A nanobody against a TraR/DksA family regulator

The starting design was a nanobody set against a helix and neighbouring loops of a TraR/DksA family transcriptional regulator from Gammaproteobacteria. Nothing here was measured; all structures and effects are predictions.

Target: MQPDKIIQFRKQLIALKEDLISVLASTANEIKPVVLDQAAVGRVSRVDAMQIQQMALESSRRRERRLISVEQALKRLEKQIYGICVDCDEDINVHRLEIDPTAIRCIKCAQVLSL

Starting nanobody, numbered sequentially: QVQLQESGGGLVAAGGSLRLSCAASGNPYRIAISGWYRQAPGKERELVASIISRKNINYADSVKGRFTISRDNAKNTVYLAMASLKPEDTAVYYCAAELYNLEGGNDVTDLGILYWGQGTQVTVSS

Predicted starting complex, target first:
Amino acid sequence: MQPDKIIQFRKQLIALKEDLISVLASTANEIKPVVLDQAAVGRVSRVDAMQIQQMALESSRRRERRLISVEQALKRLEKQIYGICVDCDEDINVHRLEIDPTAIRCIKCAQVLSL
Amino acid sequence: QVQLQESGGGLVAAGGSLRLSCAASGNPYRIAISGWYRQAPGKERELVASIISRKNINYADSVKGRFTISRDNAKNTVYLAMASLKPEDTAVYYCAAELYNLEGGNDVTDLGILYWGQGTQVTVSS
Repeated sequence: MQPDKIIQFRKQLIALKEDLISVLASTANEIKPVVLDQAAVGRVSRVDAMQIQQMALESSRRRERRLISVEQALKRLEKQIYGICVDCDEDINVHRLEIDPTAIRCIKCAQVLSL
Repeated sequence: QVQLQESGGGLVAAGGSLRLSCAASGNPYRIAISGWYRQAPGKERELVASIISRKNINYADSVKGRFTISRDNAKNTVYLAMASLKPEDTAVYYCAAELYNLEGGNDVTDLGILYWGQGTQVTVSS
């Protein structure tokens, strides 16, 4: 992989990491239990609030998994194995990494797993 | 649990050949970075060969041209082919690796942890 592409992907991954940390921090209160005033809101509004909380929990879990993937991609850059397919040891196409900088498999090997 | 298992050591006459194998056990782990080290009695453990990728392989000067490191990702195994063996190659040979944990499919964890095998004895008689 050319040095300028390595620099590009490192910057992209650092930016993505910082964004994920910021979103996780700013949404932490949305996953806390909600106490509703029954007299002002009613029973149906309480069910809606619990459903919104459950959706926020799911989004937070997805972002946490994504953050782990980004951190691991940064480790692969540090270890000089970024952009190398874990299955076949061939280079991952740069366009695939531009779409998903956390990819660990080339298109061919990823398609085998999808079968 | 993750284990690295070396095999292929033994006693061989000078000028002979051996092939060491190192297999990582414990699905879903995959070898990412690996190498062979050796330790002769009274000496410090030294790097013999490392394989970071197919295009990034390093050898100690003392073994260049005689030893070849390779890996088979399908078998999760690293090899050290040793030819033209000399008495000074006598040592315990250790496999070391960093592993991918692929339990999450495309999610990778555990890079940065170095695992060691138990070692295999290589003895080269004069």

The binder's R30, R54, K55 and R71 formed salt bridges with an acidic target loop, at D87, E90, D91 and D89 respectively. From CDR3, E98 paired with the target's K79, while Y100 and L111 rested against its R76 and I81. This design was the first template for editing.

We begin with L102→Y, V108→I and D110→I, which greatly diminished predicted binding. In the template's CDR3, V108 lay against the target's I104, L102 grazed V86, I104 and R105, and D110 brushed Q72. The variant could not be placed reliably, leaving the cause unclear.

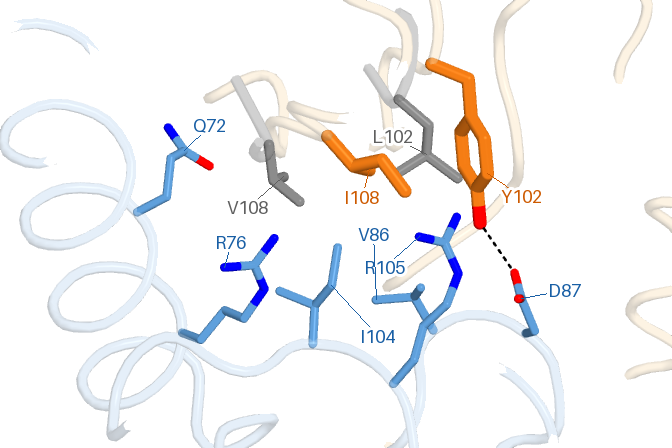
V108→I and L102→Y near target V86, D87 and I104, with old side chains gray, new ones orange and target residues blue. The close-ups each come from a single predicted structure, whose polar contacts are dashed; the text follows the consensus of the predictions, so the two can differ.

With R54→G, V108→I and D110→I, predicted affinity was compromised. R54, in CDR2, had engaged the target's C88 backbone, D89 and E90. Glycine offers neither charge nor reach, a plausible cost, although no dependable pose emerged.

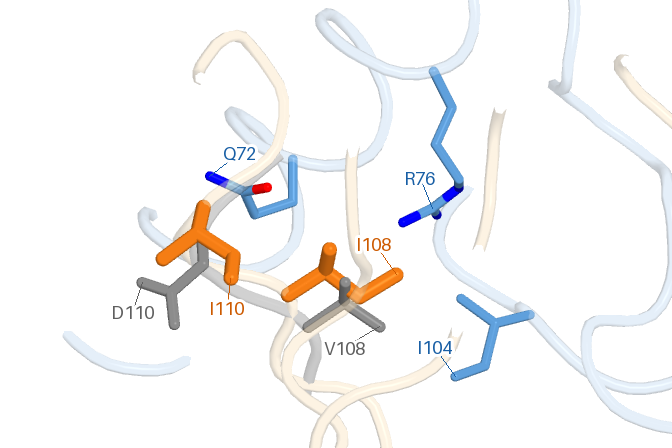
V108→I and D110→I near target Q72, R76 and I104.

For R30→K, E98→S and L102→F, expected binding strength shrank sharply. Lysine kept the charge that had faced the target's D87, but serine gave up the charge facing K79. With the placement uncertain, no single edit could be blamed.

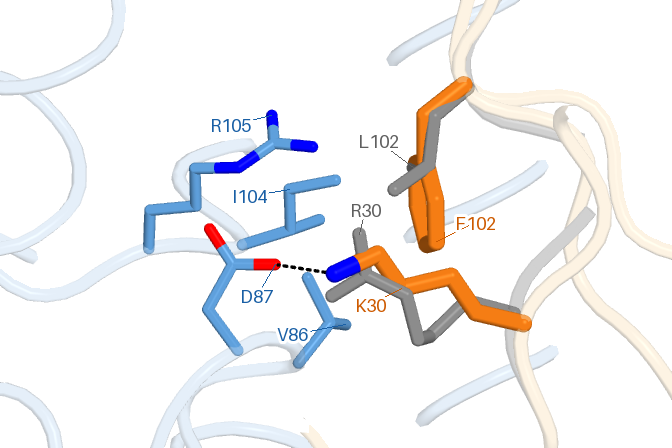
L102→F and R30→K near target V86, D87 and R105.

Next came R30→L and N56→D, and modelled binding was much diminished. Leucine in CDR1 could not replace the salt bridge to the target's D87, whereas N56 had only skimmed Q80. The bridge seemed the likelier loss, though the pose was unresolved.

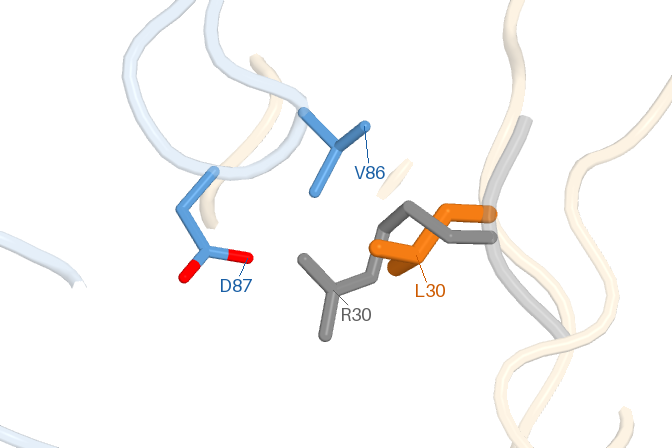
R30→L near target V86 and D87.

L102→Y with T109→V severely compromised predicted affinity. Both original residues had made only glancing contact, T109 with the target's I68 and Q72. Those contacts did not explain why the variant found no convincing fit.

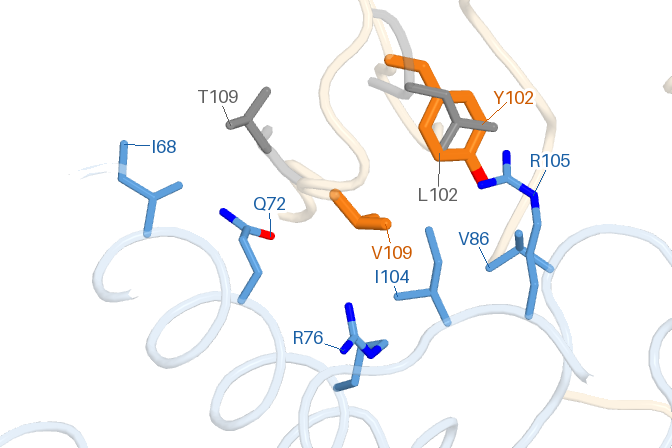
L102→Y and T109→V near target I68, Q72 and V86.

For R54→G, N106→A and T109→V, computed binding strength shrank. The variant lacked both the arginine facing the acidic loop and the asparagine that had hydrogen-bonded to the target's R105. Either might have mattered, but its position was uncertain.

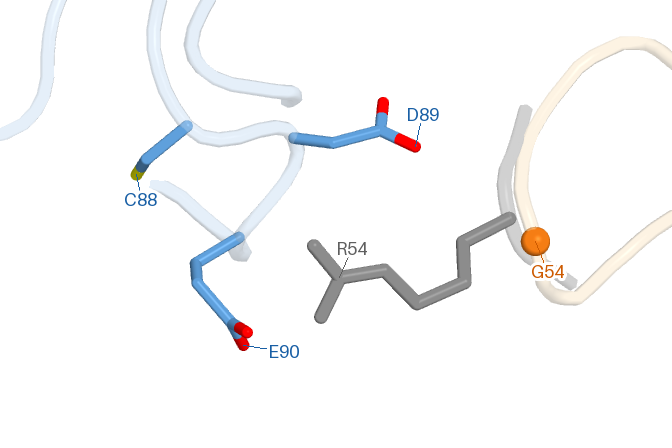
R54→G near target C88, D89 and E90.

P28→G with T109→V diminished predicted binding. Valine settled against the target's Q72, and the binder's L102 gained packing on V86, so the contacts did not explain the decline. Position 28 made no lasting contact either way; glycine may have loosened CDR1.

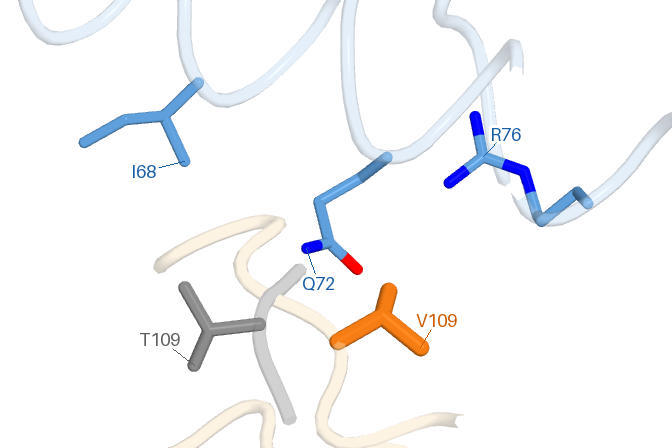
T109→V near target I68, Q72 and R76.

With R54→K, E98→D and V108→I, expected affinity was compromised. Both salt bridges survived, and the binder gained hydrogen bonds to the target's R76 and R105. However, lysine traded the bond to C88 for one to D89, aspartate lost the packing on K79, and isoleucine only grazed I68 and I104. Keeping the charges apparently did not suffice.

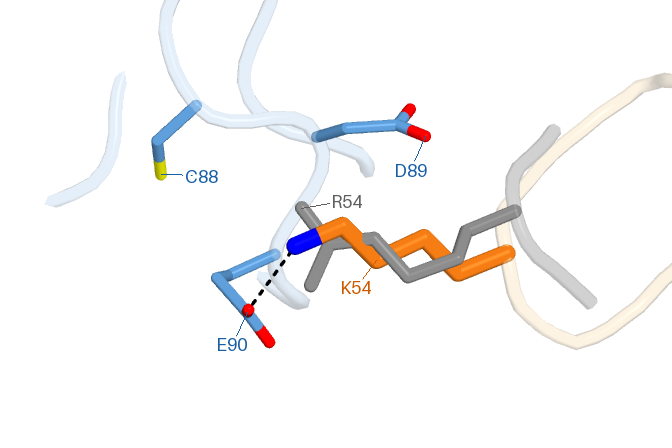
R54→K near target C88, D89 and E90.

For L102→Y and D110→I, predicted binding strength grew, and this became the template. Tyrosine turned a glancing contact into hydrogen bonds with the target's V86 backbone and D87, as its hydroxyl allows. Residue 110 now packed against K75 and K79, whose hydrocarbon stems suit isoleucine, and bonded through its backbone to Q72. The binder's V108 gained contacts with R76 and V86, while Y100 left R76. The first variant differed only by V108→I, so that edit was costly in this setting.

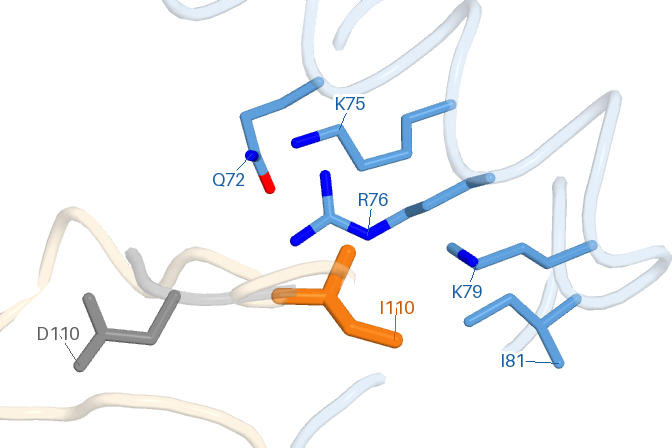
D110→I near target Q72, K75 and K79, with the earlier binder laid onto the variant's pose.

R54→H, V108→Y and T109→S greatly diminished modelled binding. Histidine, usually uncharged, bonded to the target's D89 backbone but lost the salt bridge to E90. Residue 108 left the target's I104, while serine still lay against Q72. The binder's Y102 also lost its hydrogen bonds, suggesting that the disturbance had spread.

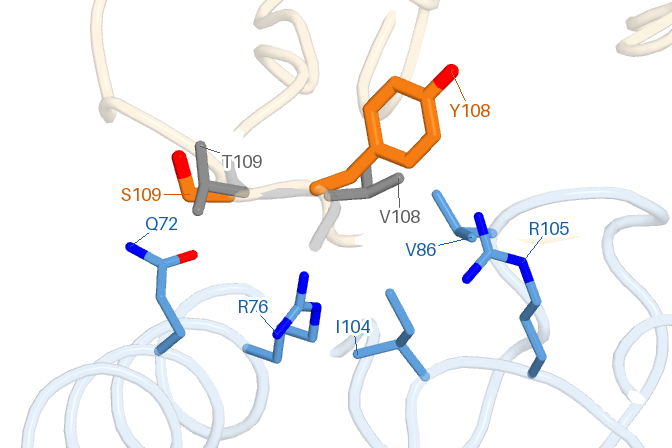
V108→Y and T109→S near target Q72, R76 and V86.

With N106→G, T109→V and I113→P, predicted affinity improved, and all three were carried forward. Glycine kept the backbone bond to the target's R105, valine moved residue 109 from Q72 to the hydrophobic I104, and proline made no lasting contact. The binder's L111 gained backbone bonds to Q72 and K75, and I110 packed on Q72, while V108 left R76 and V86 and I52 left Q80. Since T109→V had also appeared in weaker variants, the benefit probably depended on CDR3 reseating as a whole.

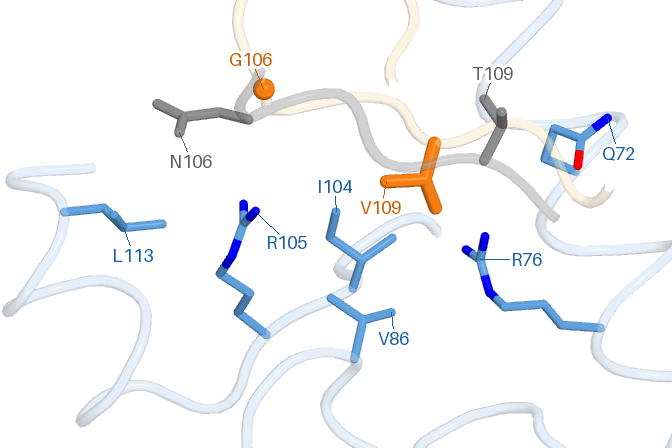
T109→V and N106→G near target Q72, I104 and R105.

For Y100→D and L111→W, expected binding strength shrank steeply, with no trustworthy pose. Aspartate replaced a ring that had covered the target's hydrophobic V86, and tryptophan may have been too bulky beside Q72 and K75.

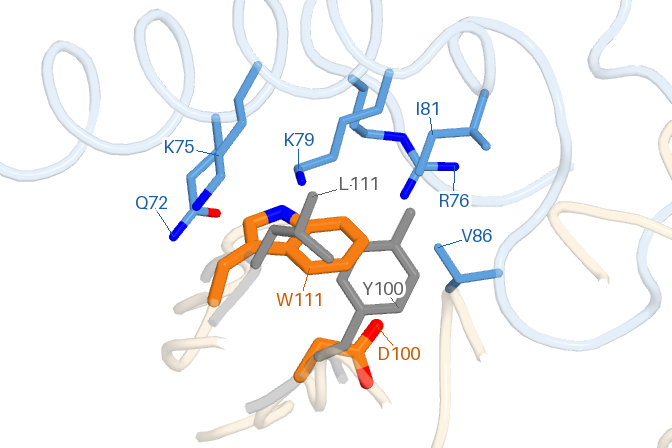
L111→W and Y100→D near target Q72, K75 and V86.

E103→G, G104→L and V108→I enhanced predicted binding and entered the template. Binder positions 103 and 104 made no stable contact before or after. Isoleucine packed against the target's R65 and I68, which valine had only brushed, and the binder's R30 switched its salt bridge from D87 to D89. The extra carbon perhaps suited the location that residue 108 now occupied, though the edits shared the credit.

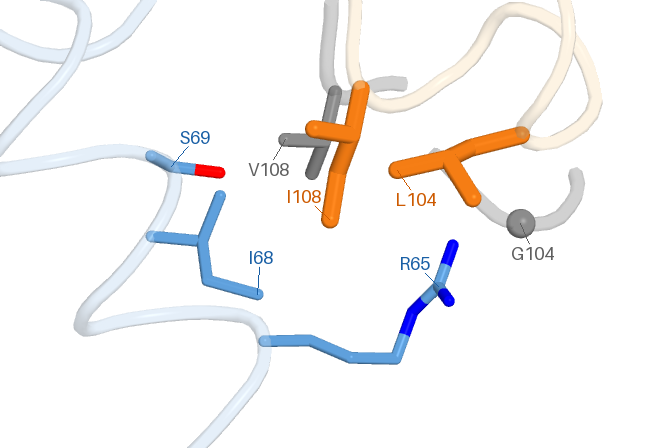
V108→I and G104→L near target R65, I68 and S69.

With R30→H and K55→R, computed affinity was badly compromised, and the pose became uncertain. R30 had bonded to the target's V86 backbone and paired with D89, a role histidine probably could not fill. Arginine retained the charge that had faced D91.

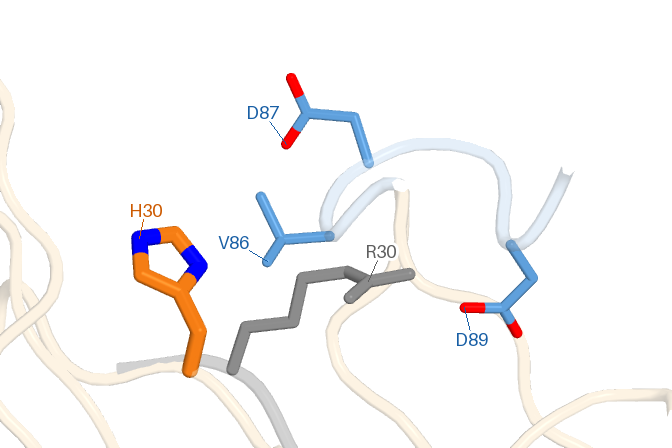
R30→H near target V86, D87 and D89.

For R30→V, I52→N and D107→Y, predicted binding strength shrank markedly. The edits removed the charges paired with the target's D89 and R65, while I52 had merely skirted K79, Q80 and I81. The lost salt bridges were a plausible cause, but no reliable placement emerged.

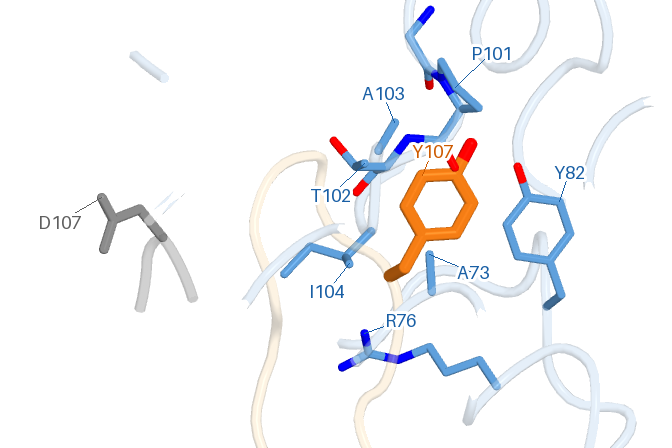
D107→Y near target R76, Y82 and I104, with the variant laid onto the template's pose.

The best design therefore carried L102→Y, E103→G, G104→L, N106→G, V108→I, T109→V, D110→I and I113→P, all in CDR3. It was predicted to bind far better than the start, with a confidently modelled interface.

Final nanobody: QVQLQESGGGLVAAGGSLRLSCAASGNPYRIAISGWYRQAPGKERELVASIISRKNINYADSVKGRFTISRDNAKNTVYLAMASLKPEDTAVYYCAAELYNYGLGGDIVILGPLYWGQGTQVTVSS

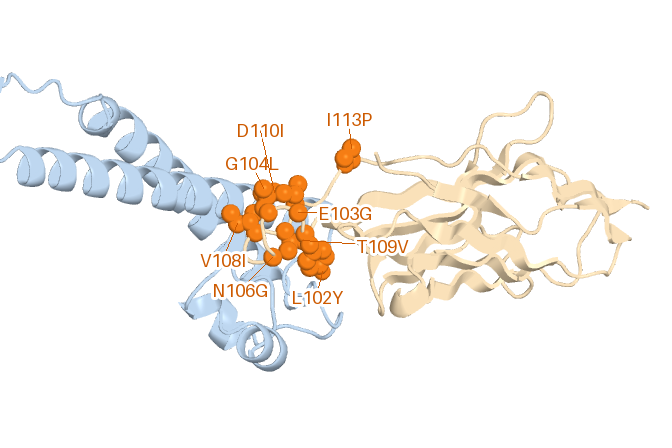
The final complex, with the target pale blue, the binder pale orange and changed side chains as orange spheres.

So what did this target want? The predictions favored positive side chains at binder positions 30, 54, 55 and 71, facing the acidic loop, and acidic ones at 98 and 107, facing the target's K79 and R65. They favored tyrosines at 100 and 102, the first packing on I81 and V86, the second hydrogen-bonding to V86 and D87. Aliphatic residues at 108 through 111 suited the target's helix and I104, helped by backbone bonds to Q72, K75 and R76, though their value depended on the surrounding loop.

The predictions argued against replacing R30 or R54, even with lysine, and against aromatic bulk at 108 or 111, or aspartate at 100. Those edits always came with others, so these cautions remain inferences.